The binder, a nanobody, covered a largely hydrophobic surface of strands and adjoining loops on its target, a peptidase C39-like domain-containing protein from Pseudomonadaceae.

Target sequence: MQALPVSNAAAALDYLGQTVVMELRWAAESTSTWGIYHVLGLVVPMAGVYESGHFLVMDAVNGGDFPDEIFWDTIRTLLPLNPHD

Starting binder: EVQLVESGGRLVRTGGSLRLSCAASGSLSSIYAMGWFRQAPGKEREVVALIVTSTGSVWHADFVKGRFTISRDNAKNTVYLQMNSLKPEDTAVYYCAALDARISDFYWGQGTQVTVSS

The predicted pose of the binder on its target:
Amino acid sequence: MQALPVSNAAAALDYLGQTVVMELRWAAESTSTWGIYHVLGLVVPMAGVYESGHFLVMDAVNGGDFPDEIFWDTIRTLLPLNPHD
Amino acid sequence: EVQLVESGGRLVRTGGSLRLSCAASGSLSSIYAMGWFRQAPGKEREVVALIVTSTGSVWHADFVKGRFTISRDNAKNTVYLQMNSLKPEDTAVYYCAALDARISDFYWGQGTQVTVSS
Repeated sequence: MQALPVSNAAAALDYLGQTVVMELRWAAESTSTWGIYHVLGLVVPMAGVYESGHFLVMDAVNGGDFPDEIFWDTIRTLLPLNPHD
Repeated sequence: EVQLVESGGRLVRTGGSLRLSCAASGSLSSIYAMGWFRQAPGKEREVVALIVTSTGSVWHADFVKGRFTISRDNAKNTVYLQMNSLKPEDTAVYYCAALDARISDFYWGQGTQVTVSS
């Protein structure tokens, strides 16, 4: 859990279209927020526009009509939910 | 308002097997995942396995794949961790955890000690 689970677009692509469990921790906060999300898309970083990439997600439980942005550097744990192994 | 009670932790020899159980009770309607974390002395707590209650989808950490299996008894709100091929590195306190969507966090059990002797 020391390294961020997603630090570049290539790693992020593995999660596209999957349902995941995420631990999110914002800078300055001492506690995490956990949730289940559908990964709908990603936005890659571009210098001068966005310095960090993010996912476009829908909260699988509490989601509304619109996707949320989750920046990769807030993700501390990312667990893809797969069919039974 | 969610209570989790683990059981099954004990001393076993390297190569042995052990089955942990966790019974959940209380207000469970917003619990969407359950599973197991562990914490060895001097280390941070780490996720071992999770199961999504609505779909039965599972995740296992790479360090336990092929050796540990999470399962759930829907009728009893109980999750299990079948632990095979145990190694001394598996020695830790194992915590049952339940993810509550309303608080966006886990409820935790009090932990059960697993000790694997060489």

The binder's CDR2 and nearby framework lay over target Val21 and the stretch from Leu79 to His84, while CDR3 met Trp34 and, together with CDR1, Val61. Numbering is sequential along each chain, with no antibody scheme. All structures and outcomes were computed rather than measured, and real binding may differ. Each variant was made from the running best, initially the starting binder.

## Variant 1: position 50

The replacement was leucine 50 to phenylalanine, where the leucine rested against target Val21 and Leu79. Carrying it, the binder was predicted to attach less firmly. No reliable pose emerged; the ring was perhaps too bulky.

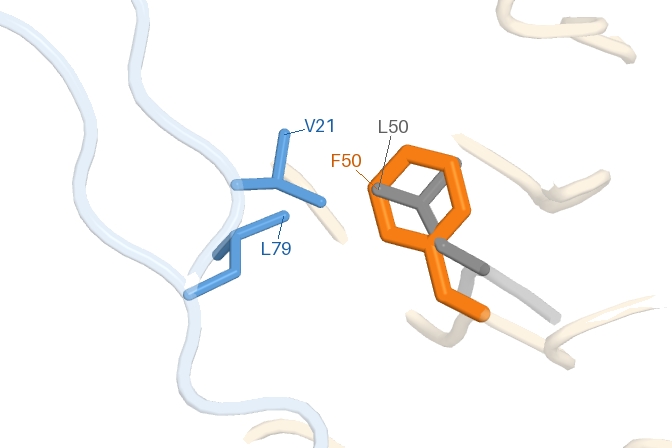
Leucine 50 to phenylalanine, with the old side chain gray, the new one orange, and target Val21 and Leu79 blue. Each close-up shows one of several predicted models, with close polar atoms joined by dashes; the text counts only contacts that most of the models share.

## Variant 2: positions 58 and 106

Valine 58 to glutamate accompanied phenylalanine 106 to valine. Val58 had touched target His84 and formed a backbone hydrogen bond with Asn82; Phe106 had lain against target Trp34. The variant showed roughly unchanged predicted binding and was not kept. Val106 still met Trp34, but the binder shifted, Glu58 made no lasting contact, and Ser104 lost its backbone bond to Trp34. These losses left the tie unexplained.

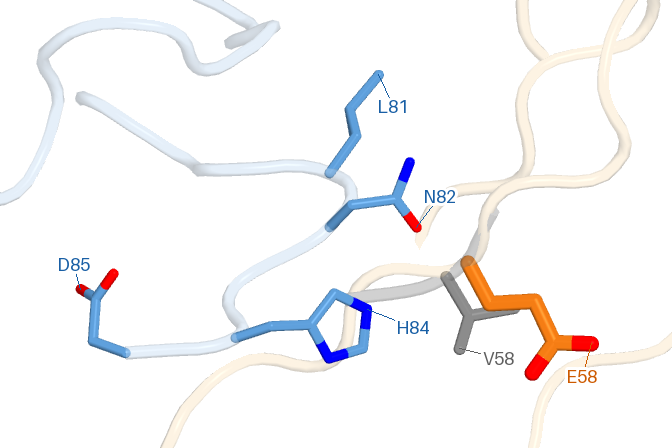
Valine 58 to glutamate, near target Asn82 and His84.

## Variant 3: position 99

Leucine 99 to valine shortened a side chain touching target Trp34. With it, the modelled binder appeared to bind less tightly. Its placement became uncertain, possibly because valine lacked the necessary reach.

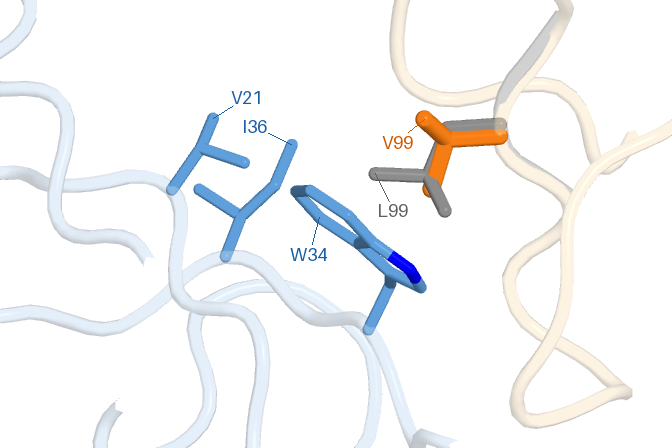
Leucine 99 to valine, overlaid on the earlier pose, with target Val21, Trp34 and Ile36.

## Variant 4: position 99

Leucine 99 to phenylalanine enlarged the same neighbor of target Trp34. Carrying it, the binder was expected to attach less firmly. Again no dependable pose formed, suggesting that the site required leucine's shape as well as its hydrophobicity.

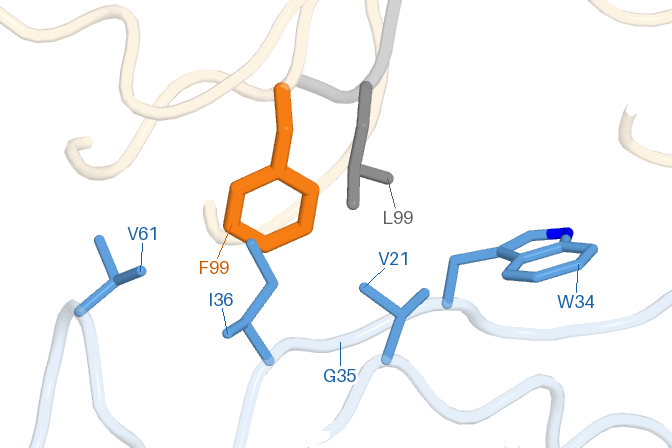
Leucine 99 to phenylalanine, near target Trp34 and Ile36.

## Variant 5: position 58

Valine 58 to glutamine altered the residue against target Asn82 and His84. The variant showed about the same computed binding. Glutamine only grazed target Pro80 and Pro83, so the original contacts seemed dispensable.

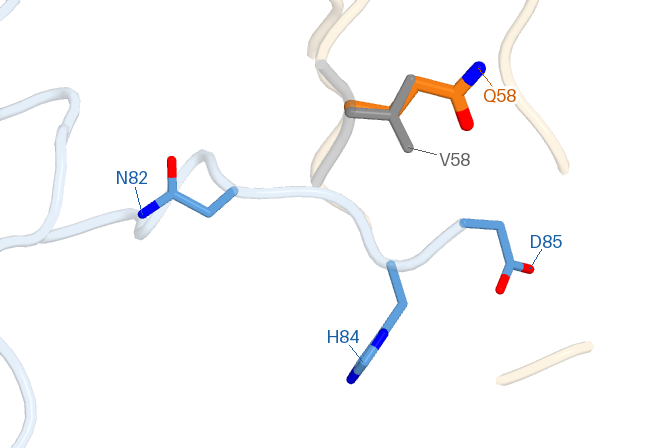
Valine 58 to glutamine, with target Asn82, His84 and Asp85.

## Variant 6: positions 104 and 106

Serine 104 to glycine and phenylalanine 106 to tyrosine changed two partners of target Trp34. With both, the modelled binder appeared to bind less tightly. It could not be placed reliably. Glycine's flexibility or tyrosine's hydroxyl might have been responsible.

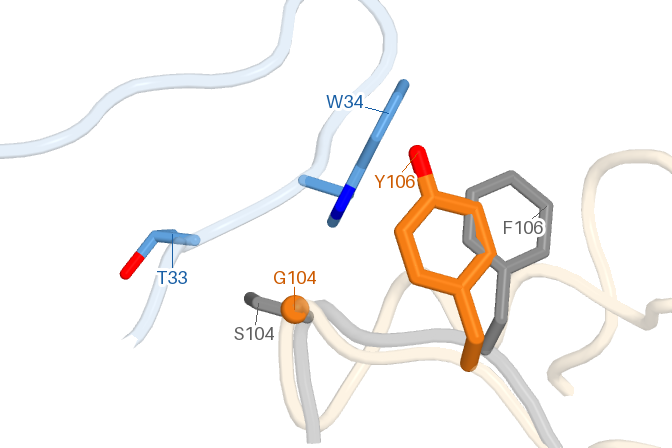
Serine 104 to glycine and phenylalanine 106 to tyrosine, overlaid on the earlier pose, with target Thr33 and Trp34.

## Variant 7: position 58

Valine 58 to serine shrank the side chain beside target Asn82 and His84. Carrying it, the binder was predicted to attach about as firmly. The backbone bond to Asn82 survived and binder Ser57 added another hydrogen bond there, while Leu50 lost contact with target Val21. The changes may have offset each other.

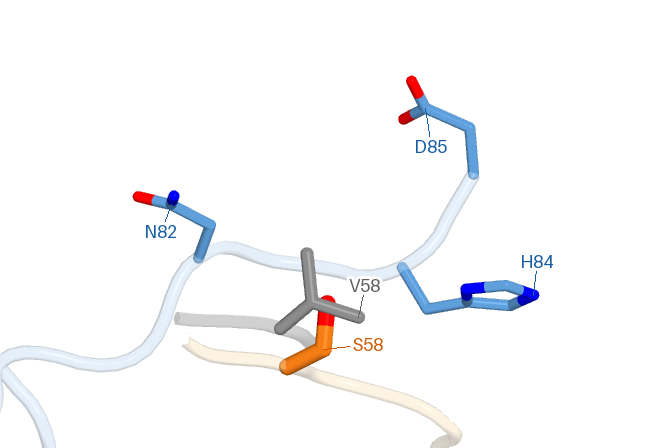
Valine 58 to serine, near target Asn82 and His84.

## Variant 8: position 56

Glycine 56 to serine added a side chain where the binder brushed target His84. The variant showed essentially unchanged predicted binding. Serine found no consistent partner, probably being too peripheral.

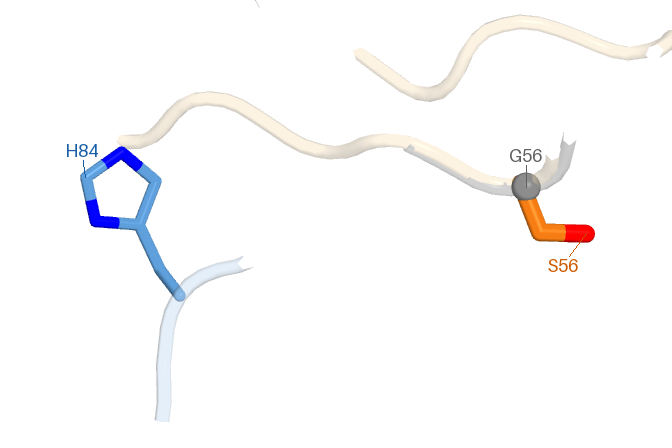
Glycine 56 to serine, with target His84.

## Variant 9: positions 50 and 56

Leucine 50 to phenylalanine, at target Val21 and Leu79, joined glycine 56 to lysine, near target His84. With both, the modelled binder appeared to bind less tightly. Its pose was uncertain, as with Phe50 alone, so that replacement plausibly sufficed.

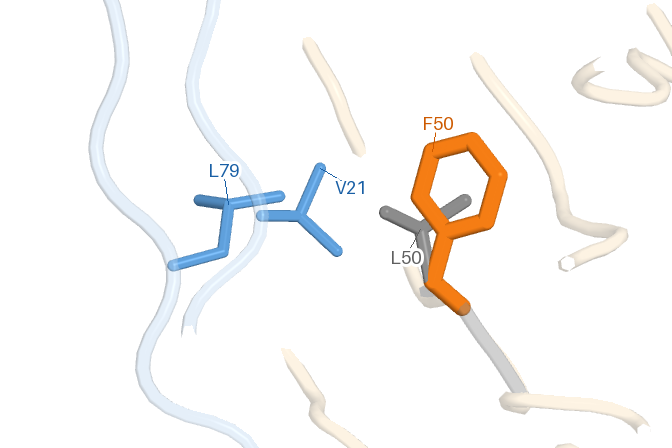
Leucine 50 to phenylalanine, overlaid on the earlier pose, with target Val21 and Leu79.

## Variant 10: positions 32 and 106

Tyrosine 32 to glutamine and phenylalanine 106 to aspartate replaced rings touching target Val61 and Trp34, respectively. Carrying both, the binder was expected to attach less firmly. No trustworthy pose remained; either polar group may have suited its nonpolar partner poorly.

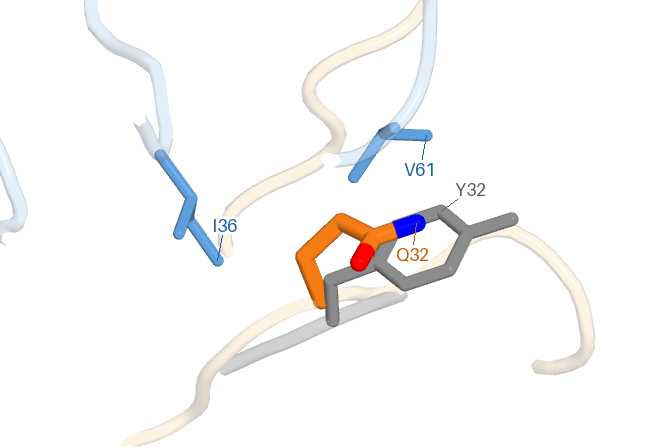
Tyrosine 32 to glutamine, overlaid on the earlier pose, with target Ile36 and Val61.

## Variant 11: positions 56 and 58

Glycine 56 to alanine and valine 58 to glutamate changed two neighbors of target His84. The variant showed similar computed binding, leaving the starting binder as the running best. Alanine made no stable contact and glutamate skimmed target Pro83, consistent with a tolerant edge.

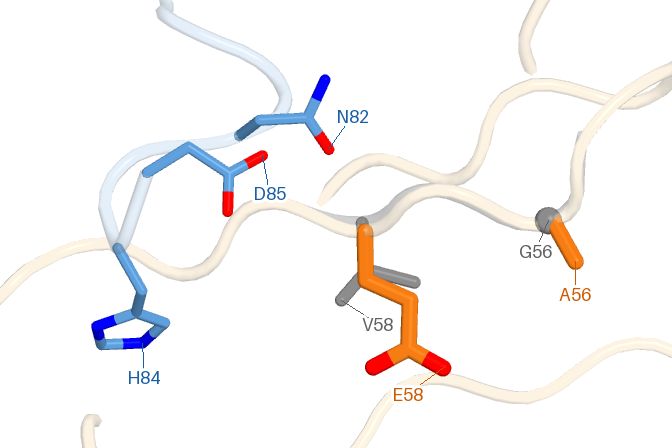
Glycine 56 to alanine and valine 58 to glutamate, near target Asn82 and His84.

## Variant 12: position 104

Serine 104 to arginine lengthened a residue that held target Trp34 through its backbone. With it, the modelled binder appeared to bind more tightly and became the running best. Arginine kept that bond, leaned on target Thr33, hydrogen-bonded to Tyr37 and formed a salt bridge with Asp59. Its reach and positive charge likely explained the gain.

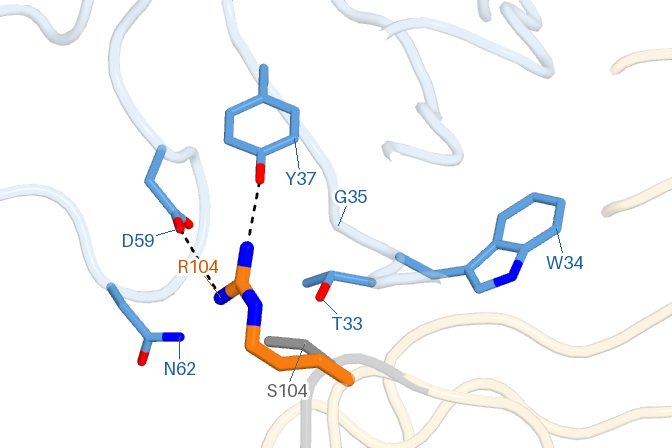
Serine 104 to arginine, with target Thr33, Trp34, Tyr37 and Asp59.

## Variant 13: position 57

Serine 57 to leucine changed a residue in faint contact with target Leu81 through His84. Carrying it, the binder was predicted to attach more firmly, and the replacement was kept. Leucine nestled against target Thr19, Leu81, Asn82 and Pro83, probably burying more nonpolar surface.

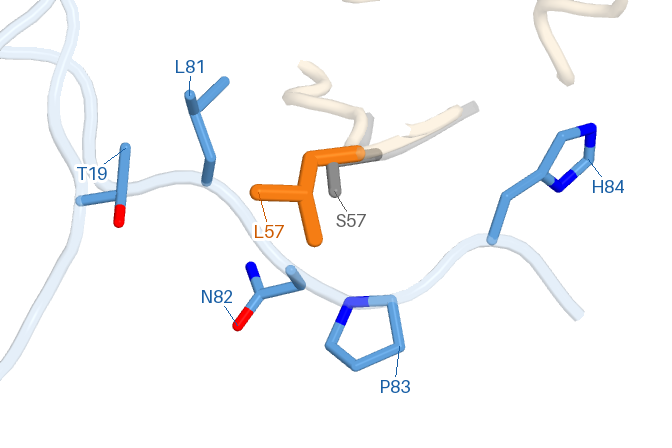
Serine 57 to leucine, with target Thr19, Leu81, Asn82 and Pro83.

## Variant 14: positions 59 and 101

Tryptophan 59 to phenylalanine came with alanine 101 to asparagine. The tryptophan had covered target Leu79 and Pro80, while the alanine by now only grazed Val61 and Asn62. The variant showed improved predicted binding, and both replacements were retained. Phenylalanine kept the same partners; asparagine pressed against Val61 and hydrogen-bonded to Asn62. That bond may have helped, but neither replacement was tested alone.

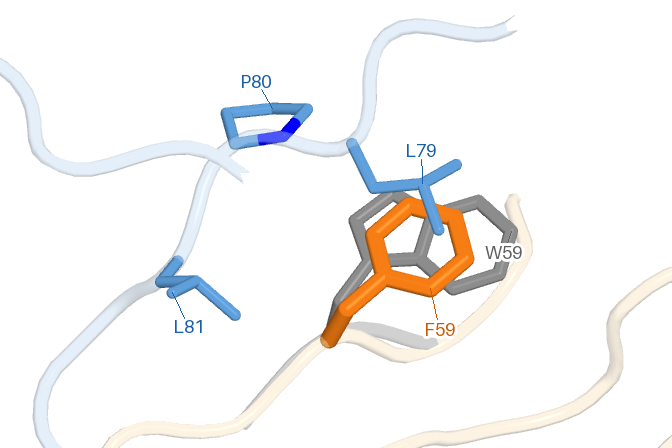
Tryptophan 59 to phenylalanine, with target Leu79, Pro80 and Leu81.

## Variant 15: position 106

Phenylalanine 106 to valine, now made singly, changed the side chain against target Trp34. With it, the modelled binder appeared to bind far less tightly. No reliable pose emerged. Since valine had been tolerated in variant 2, the ring's importance apparently depended on the remaining sequence.

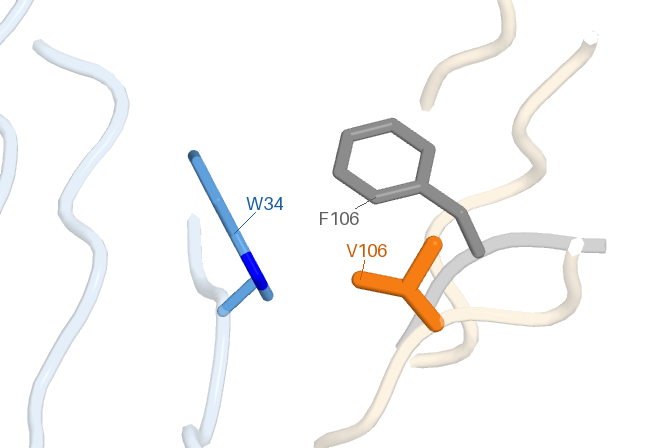
Phenylalanine 106 to valine, with target Trp34.

## Variant 16: position 106

Phenylalanine 106 to tryptophan enlarged the ring against target Trp34. Carrying it, the binder was expected to attach far less firmly. Tryptophan hydrogen-bonded to the Trp34 backbone, but the binder moved. Although its Phe59 gained target Leu81, its Val47 left Leu79, and its Val52 left Ile36 and Leu81. The lost packing probably outweighed the gains.

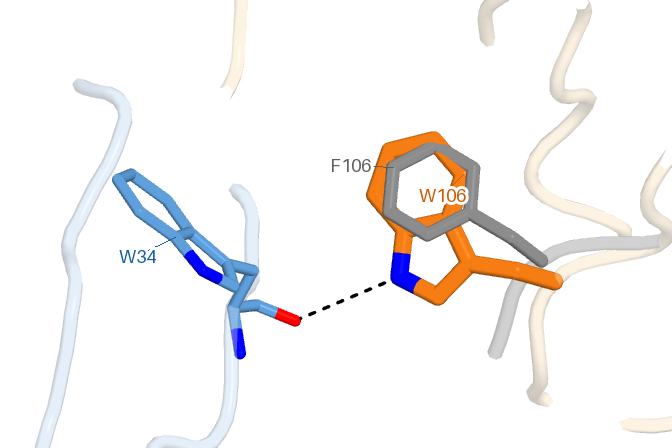
Phenylalanine 106 to tryptophan, with target Trp34 and the old binder overlaid on the new pose.

## Variant 17: position 104

Arginine 104 to serine restored the original residue where arginine engaged target Thr33, Trp34, Tyr37 and Asp59. The variant showed reduced computed binding, so arginine stayed. Serine retained only the backbone bond, and a new contact between binder Tyr32 and target Ile36 apparently could not compensate.

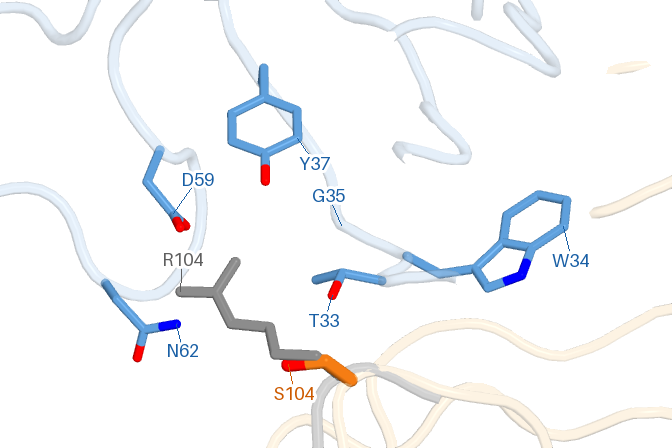
Arginine 104 to serine, with target Thr33, Trp34, Tyr37 and Asp59.

## Variant 18: position 32

Tyrosine 32 to isoleucine exchanged the ring on target Val61 for a branched chain. With it, the modelled binder appeared to bind more tightly and became the running best. Isoleucine touched both target Ile36 and Val61, presumably fitting this aliphatic pair better.

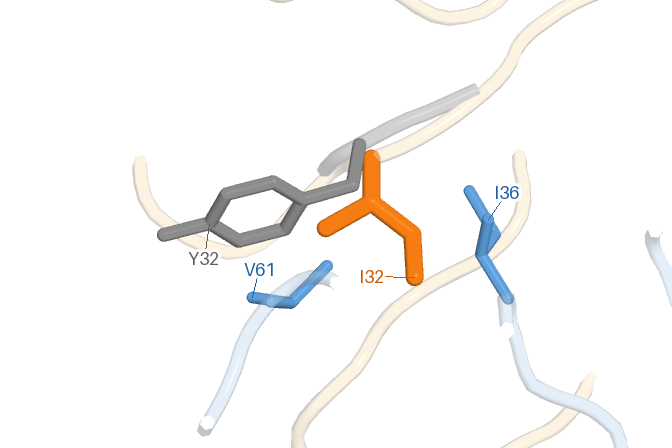
Tyrosine 32 to isoleucine, with target Ile36 and Val61.

## The resulting interface

Variant 18 was the overall best, with far better predicted binding than the start. It carried Ile32, Leu57, Phe59, Asn101 and Arg104.

Final binder: EVQLVESGGRLVRTGGSLRLSCAASGSLSSIIAMGWFRQAPGKEREVVALIVTSTGLVFHADFVKGRFTISRDNAKNTVYLQMNSLKPEDTAVYYCAALDNRIRDFYWGQGTQVTVSS

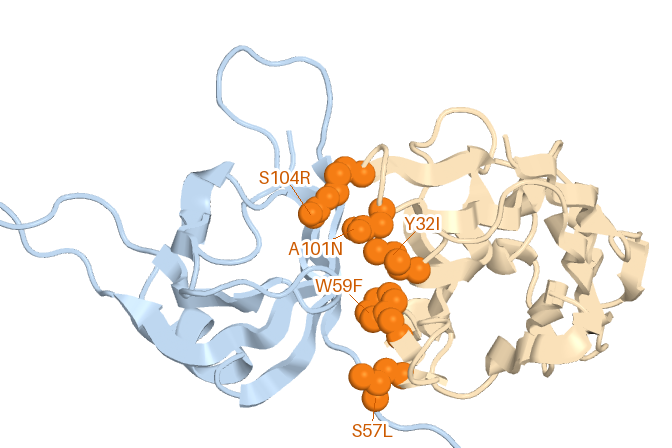
The final complex, with the target pale blue, the binder pale orange, and side chains differing from the start as orange spheres.

The predictions favored closely fitted hydrophobic side chains on the binder: leucine at 50 against target Val21, leucine at 99 and phenylalanine at 106 against Trp34, isoleucine at 32 against Ile36 and Val61, and leucine at 57 beside Thr19 and Leu81. They also favored arginine at 104, reaching target Tyr37 and Asp59, and, as a pair, phenylalanine at 59 with asparagine at 101.

Binder positions 56 and 58 accepted several replacements without predicted benefit. The predictions argued against phenylalanine at 50, smaller or larger residues at 99, and a short side chain at 104. At 106, where no variant improved on phenylalanine, they favored leaving the ring alone.